The target is peptidyl-tRNA hydrolase from an unclassified member of the Klosneuvirinae.

Target sequence: METKKEDNIVMYIILNSDLSMTKGKCVSQACHVVQLITEKILRSGYESDHIPEEYIIYKKWSLCPTKIVLKATTEQLIRLSKMDGASEMIDDGQTQVHPDSLTCVGFAPSNKLYDIMKDFKLL

Starting minibinder: GSEEFDRALRDFRDNIRNLLREFEEFLRRSGRDDGDDDEEIAALVDMMADVALALAFEEIERAREQ

A model of the two together, with the target as the first chain:
């Protein structure tokens, strides 16, 4: 099977547009979420008796790893953070943002999130 | 075993954390941390996701093969 379009697997990363973060802070918060996503997938693949679908999708994604960075308001991000498979970054407020600020939410690589994510603006 | 896998995950986490700390400091010291350049931010996040993938392969996937 030579599939092309149904293999459009994307890692979505959504930054909080309501916060005043510098460039470095934005990048570090997003990348901490990427790290959390990666750890969760790799641990699930290690601990399972059967190879999980999310690990299989991750390995396929890694061949041509598309990432899309979006922005959302705090209220939107809170709703996203409650979805299954969300990884979230909450900053403890030491720099730039209020304590317990939700700075970023991300999701493991997936070909099933476009209908949800298409309504959020690109960063 | 599982101790080796857990160590690999800790190393991955620590490597990313150290890299990001150094990156933030570099931007601050060079005066490049200011500004709202969303396209640059997205590009840097894209690059860092690639770094995370590379680090995961080197440390964690090799541990799984053992």
């Amino acid at each position: 099977m030579e599939t092309k379009k149904e293999d459009n697997i994307v890692m979505y990363i959504i930054l909080n547009s309501d916060l005043s973060m510098t460039k470095g802070k934005c990048v570090s918060q997003a990348c901490h979420v990427v790290q959390l996503i990666t750890e969760k997938i790799l641990r699930s693949g290690y601990e399972s008796d059967h190879i999980p679908e999310e690990y299989i999708i991750y390995k396929k994604w890694s061949l041509c790893p598309t990432k899309i960075v979006l922005k959302a308001t705090t209220e939107q991000l809170i709703r996203l953070s409650k979805m299954d498979g969300a990884s979230e970054m909450i900053d403890d407020g030491q720099t730039q943002v209020h304590p317990d600020s939700l700075t970023c939410v991300g999701f493991a690589p997936s070909n099933k999130l476009y209908d949800i994510m298409k309504d959020f603006k690109l960063l | 075993g599982s101790e080796e896998f857990d160590r690999a995950l800790r190393d991955f986490r620590d490597n990313i954390r150290n890299l990001l700390r150094e990156f933030e400091e570099f931007l601050r010291r060079s005066g490049r941390d200011d500004g709202d350049d969303d396209e640059e931010i997205a590009a840097l996040v894209d690059m860092m996701a690639d770094v995370a993938l590379a680090l995961a392969f080197e440390e964690i996937e090799r541990a799984r093969e053992q």

All structures and binding effects here are computational predictions, with no experimental measurements behind them.

## Step 1: L9Y, D33E, E40M

With L9Y, D33E and E40M in the binder, predicted affinity falls sharply. In the binder's connecting loop, D33 hydrogen-bonds to target T22 and the backbone of target G24; the longer glutamate loses those bonds. M40 still touches target K23 but has no charge to keep the salt bridge. Y9 gains hydrogen bonds to target Q35 and E39, while binder R13 loses its salt bridge to E39. Any of these losses could matter, and the starting design remains the parent sequence.

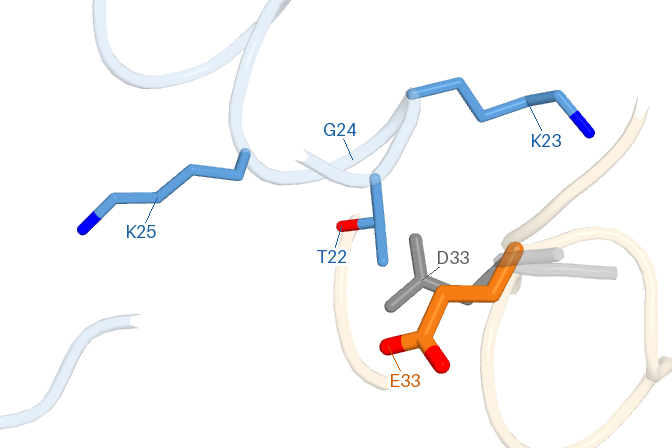
D33E beside target T22, K23 and G24, with the old side chain gray, the new one orange and target residues blue. Here and below, any dashes link polar atoms that lie close in one sampled model; the text goes by what most predictions agree on, which may be fewer bonds.

## Step 2: G1M, D50E, E61I

The swaps G1M, D50E and E61I come out behind in the prediction. M1 trades a backbone hydrogen bond to target Y46 for packing against target Y46 and E47, and E50 preserves the salt bridge to target K67. The likeliest cost is on the second helix, where nonpolar I61 gives up glutamate's hydrogen bond to target Y55 and salt bridge to target K59.

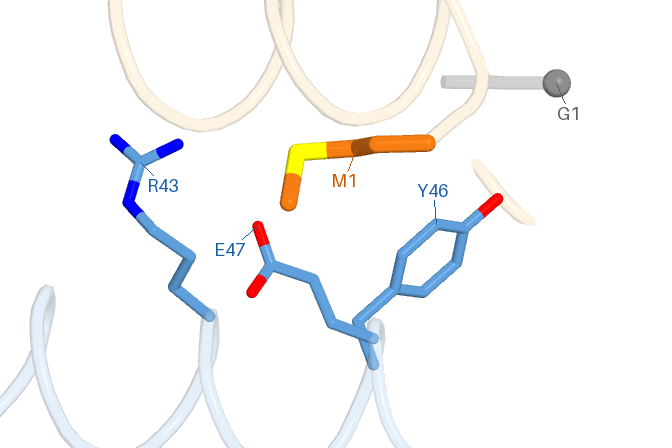
G1M near target Y46 and E47, with the old binder laid onto the new pose.

## Step 3: F12H, F23V, I41V

The calculation disfavors F12H, F23V and I41V together. On the first helix, F12 lies against target Q35, T38 and E39, whereas the smaller, more polar histidine only grazes Q35. V23 cannot reach target V27 as phenylalanine does, and V41 loses target C26. Every swap removes nonpolar surface, so thinner packing is a reasonable explanation.

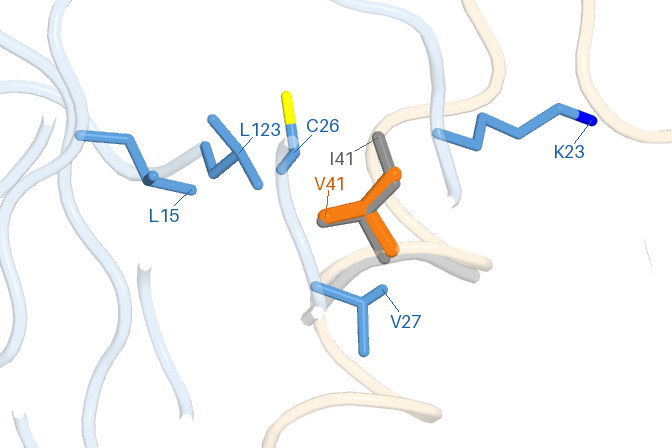
I41V among target K23, C26 and L123.

## Step 4: D46N, A49G, L53V

Predicted affinity rises with D46N, A49G and L53V, all on the second helix. N46 exchanges a salt bridge with target K67 for a hydrogen bond to that residue's backbone. G49 only skims target V34 and K67, which alanine rests against, and V53 meets target W61 where leucine meets Y58 and P65. Binder F57 also gains contact with target Y58, K59 and S62, so the smaller side chains may let the helix settle differently. All three swaps enter the parent sequence.

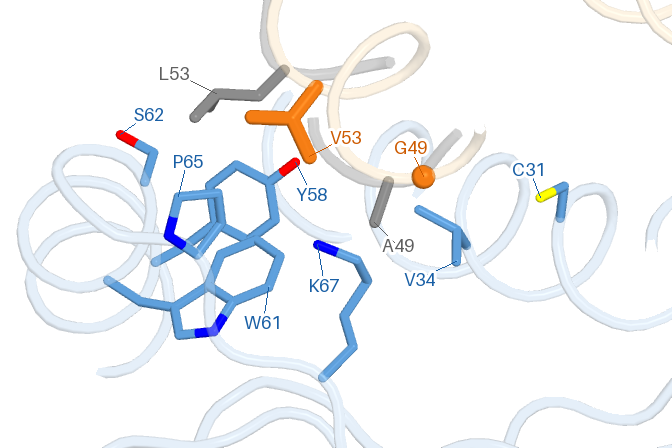
L53V and A49G with target V34, Y58, W61, P65 and K67.

## Step 5: L9A, E24L, D38E

L9A, E24L and D38E leave predicted affinity about level, and the parent sequence stays. A9 touches target E39 in place of R43, L24 loses the hydrogen bond to target S28, and E38 keeps the salt bridge to target K71. Gains elsewhere, including a hydrogen bond from binder E4 to target Y46, may offset the losses.

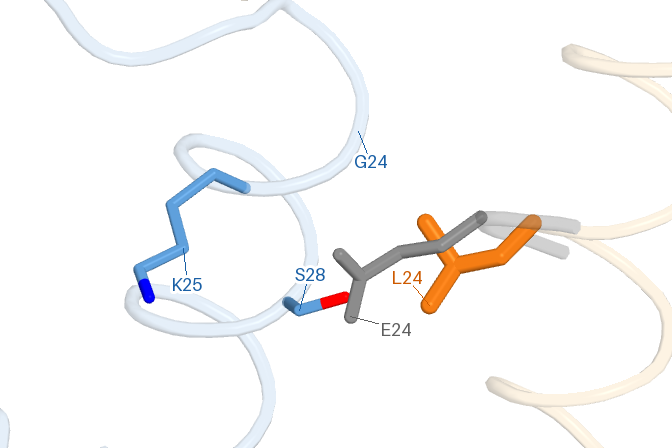
E24L next to target G24, K25 and S28.

## Step 6: F5L, L44R, D50E

The predicted effect of F5L, L44R and D50E is strongly negative. L44 lies against target K23 and V27; arginine keeps only V27 and brings a positive charge near the lysine, which may be unfavorable. This time E50 loses the salt bridge to target K67 and touches target P65 instead. L5 retains target R43 and Y46 and adds E47, making it a less obvious suspect.

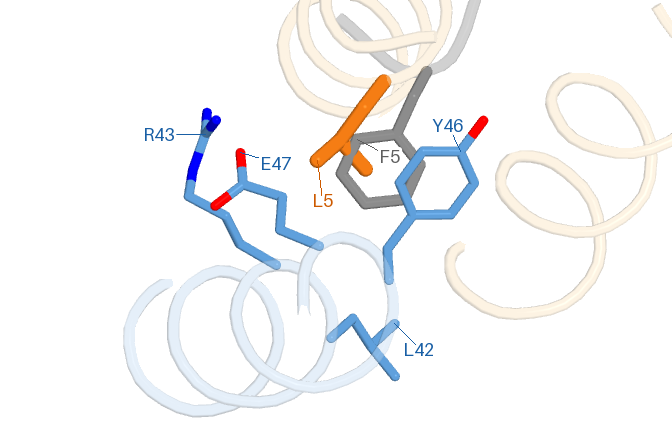
F5L alongside target R43, Y46 and E47.

## Step 7: L27W, D33I, N46E

Combining L27W, D33I and N46E puts the design far behind in the prediction. W27 makes fuller contact with target K23 and G24, and E46 adds a salt bridge to target K67. The loop, however, lets go: I33 loses aspartate's bonds to target T22, K23 and G24, and binder R32 loses its backbone bond to K23. That probably outweighs the gains.

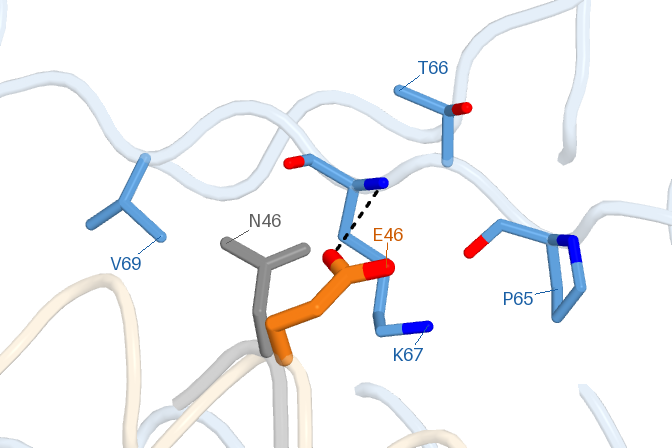
N46E with target P65, T66, K67 and V69.

## Step 8: I16W, G49M, A52I

Predicted affinity drops steeply with I16W, G49M and A52I. Each larger side chain finds more to touch: W16 hydrogen-bonds to the backbone of target C31, M49 reaches target M11 and I13, and I52 meets target V34 and Q35. Yet binder N46 loses its bond to the target K67 backbone, and binder A42 leaves target V69. The added bulk may be propping the second helix away from the target.

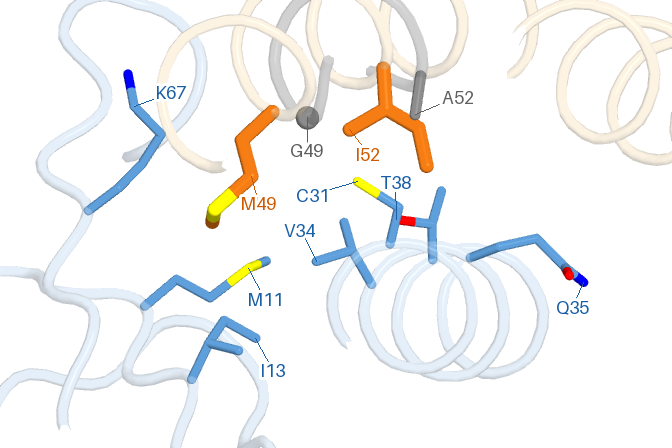
G49M and A52I amid target M11, I13, V34, Q35 and K67.

## Step 9: D33G, D38S, E40L

D33G, D38S and E40L are heavily disfavored by the calculation. G33 keeps only the backbone bond to target K23. S38 replaces the salt bridge to target K71 with a hydrogen bond to the backbone of target L123, and L40 touches K23 without pairing with its charge. Removing three acids beside these target lysines plausibly costs both charge attraction and the loop's hold.

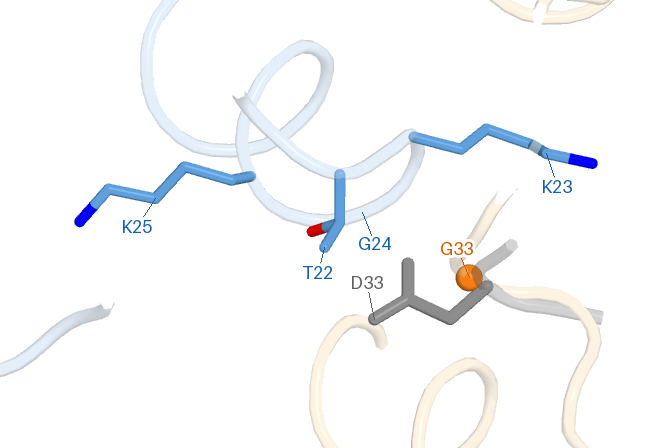
D33G beside target T22, K23 and G24.

## Step 10: R17Q, F23Y, L44I

For R17Q, F23Y and L44I, the predicted effect is negative. Q17 stays marginal, as arginine is, and Y23 keeps contact with target V27. I44, branched closer to the backbone than leucine, holds V27 but loses target K23. Its shape or the added hydroxyl of Y23 could be responsible, but the contacts don't settle it.

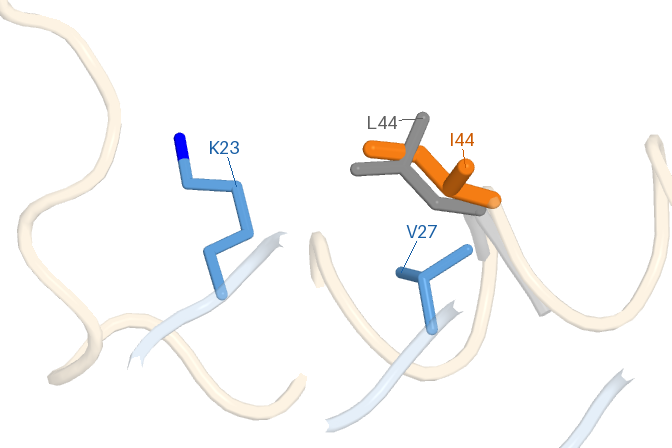
L44I with target K23 and V27.

## Step 11: F23V, D38N, A63V

The prediction hardly moves with F23V, D38N and A63V, so none is kept. V23 again loses target V27, and N38 gives up the salt bridge to target K71 while staying against target L123. Position 63 has no consistent target contact with either side chain. Both lost interactions appear dispensable here, though a new hydrogen bond from binder D33 to the target K23 backbone may compensate.

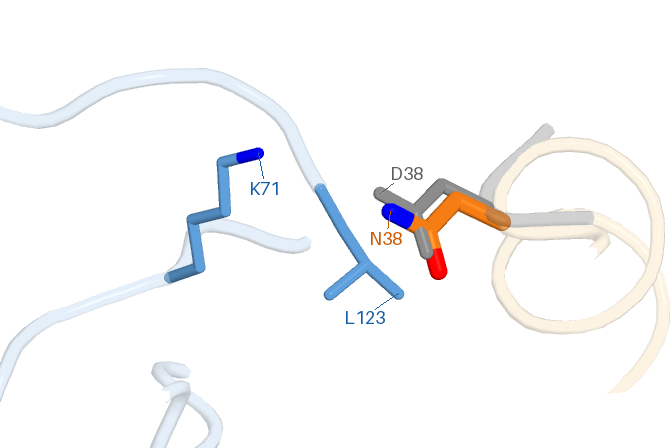
D38N near target K71 and L123.

## Step 12: F23L, L27V, R64K

F23L, L27V and R64K come out far behind in the prediction. L23 still reaches target V27, and V27 of the binder sits against target K23 and G24. K64 loses arginine's hydrogen bond to target Y55, and binder R32 ends up near the like charge of target K23. These modest changes don't fully explain so large a drop.

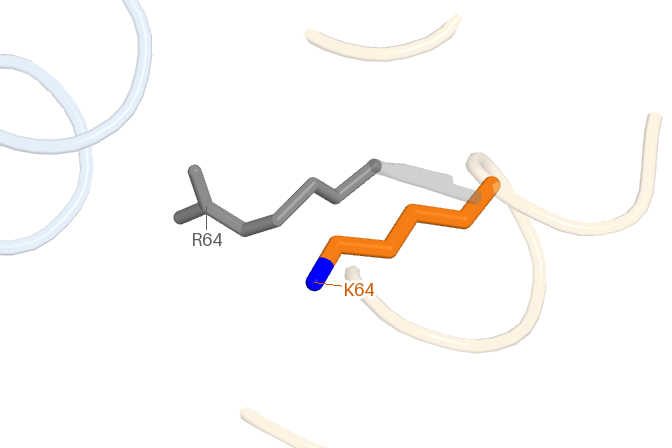
R64K with the old binder laid onto the new pose and no target residue close enough to draw.

## Step 13: I41V, D50N, F57A

With I41V, D50N and F57A, predicted affinity is essentially unchanged, and the parent sequence is retained. V41 loses target C26, and N50 turns the salt bridge with target K67 into a hydrogen bond. A57 sheds the ring's contacts with target Y58, K59 and S62, which suggests that they are not the main source of the gain in step 4.

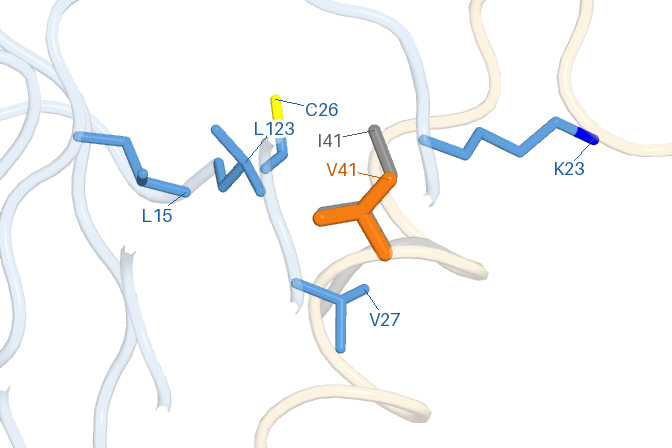
I41V facing target K23, C26 and L123.

## Step 14: I16V, A52I, R64M

The calculation favors I16V, A52I and R64M, and they join the parent sequence. V16 keeps contact with target Q35. Where alanine only brushes target V34, I52 fits against both C31 and V34, a nonpolar patch suited to it. M64 trades the hydrogen bond to target Y55 for contact with the ring of target Y46. No swap is isolated, but seeing A52I tolerated here points to W16 or M49 as the trouble in step 8.

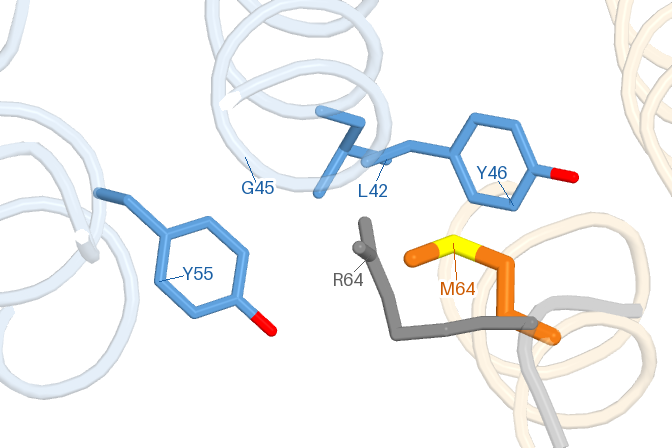
R64M among target L42, Y46 and Y55.

## Step 15: F5Y, I41Q, M48Q

Predicted affinity falls with F5Y, I41Q and M48Q. Y5 keeps target R43 and Y46, although neighboring binder D6 loses its salt bridge to R43. Q41 loses target L123, and Q48 sets a polar side chain against target V27. Burying amides on nonpolar surface without hydrogen-bond partners is a plausible cost, as is the loosening of binder L20 and E24 from target S28.

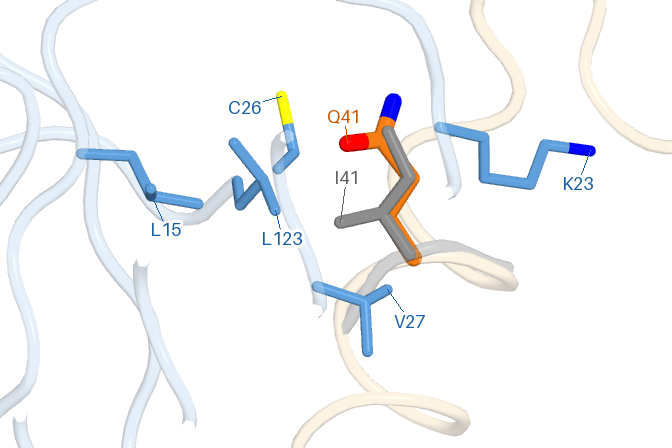
I41Q with target K23, C26, V27 and L123.

## Step 16: G1S, R17D, I41V

The predicted effect of G1S, R17D and I41V is roughly neutral, and they are not carried forward. S1 keeps the hydrogen bond to target Y46, which uses the binder's backbone. Position 17 only skims target H32, perhaps why reversing its charge is tolerated. V41 loses target C26, while binder M64 picks up target L42 and Y55.

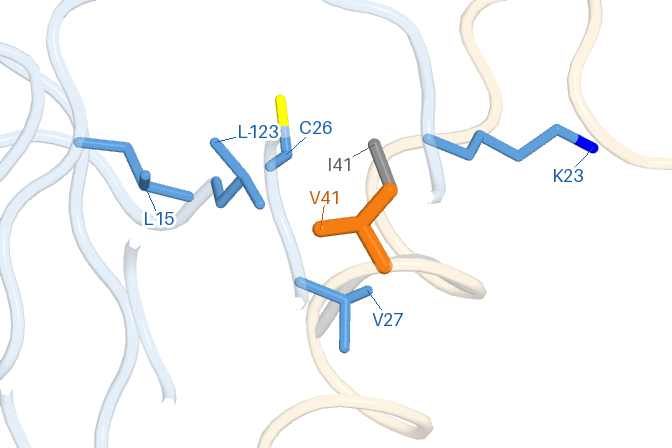
I41V near target L15, K23, C26 and L123.

## Step 17: G1S, D38N, I41V

G1S, D38N and I41V come out about even in the prediction, leaving the parent sequence in place. S1 and V41 behave as in step 16. N38 loses the salt bridge to target K71 but hydrogen-bonds to the backbone of target L123, further evidence that this position can do without a charge.

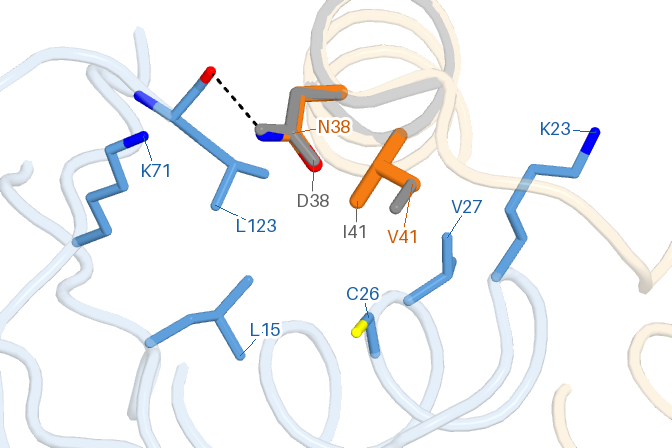
I41V and D38N with target K23, C26, K71 and L123.

## Step 18: R17H, L20N, G49Q

R17H, L20N and G49Q are disfavored by the calculation. H17 gives up only a faint contact with target H32. L20 spans target S28, C31 and H32, whereas polar asparagine retains just S28. Q49 presses against target V34 and K67, and binder N46 loses its bond to the K67 backbone, as it does with M49. That repeat suggests there is little room at position 49.

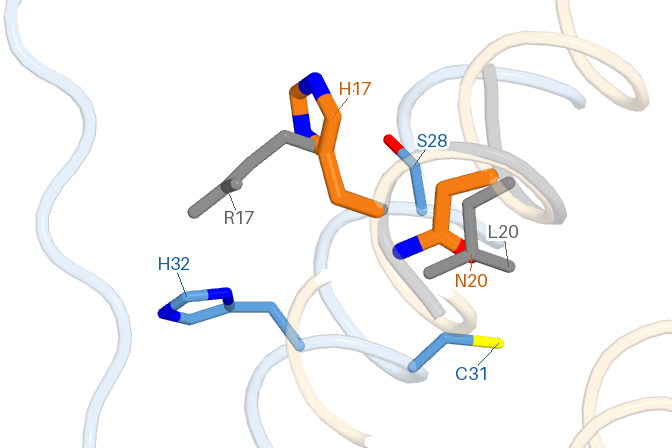
L20N and R17H beside target S28, C31 and H32.

## What this target wants

The best design in the prediction comes from step 14 and carries I16V, D46N, A49G, A52I, L53V and R64M.

Final sequence: GSEEFDRALRDFRDNVRNLLREFEEFLRRSGRDDGDDDEEIAALVNMMGDVIVALAFEEIERAMEQ

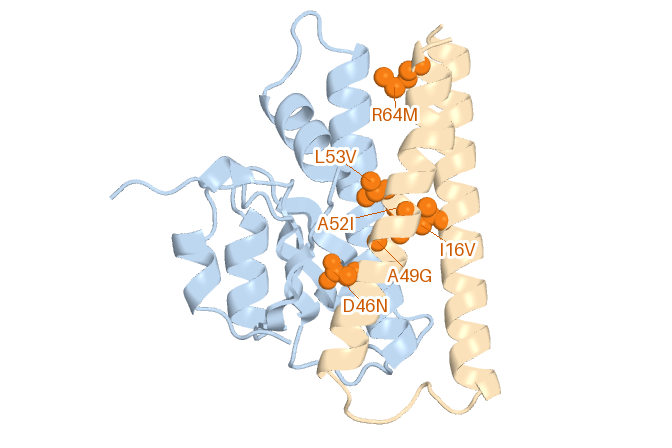
The whole final complex, with the target pale blue, the binder pale orange and side chains that differ from the start as orange spheres.

The predictions favor aspartate at binder position 33, holding the loop against target T22, K23 and G24. Every step that replaces it falls far behind, though always with other swaps present. They also favor keeping binder E40 and E61 opposite target K23 and K59. Binder positions 38 and 50 tolerate asparagine.

Along the helices, the calculation prefers nonpolar contact: binder F12 near target Q35 and E39, binder L20 and I52 around target C31, binder L44 over target K23 and V27, and isoleucine or valine at binder position 41 against target L123. Binder M64 beside target Y46 belongs to a favored set, as do binder N46, G49 and V53 near target K67 and W61.

The predictions argue against long side chains at binder position 49, polar replacements at 12, 20, 41 or 44, and stripping the acids around target K23. Since the swaps come in groups, each single-position preference remains an inference.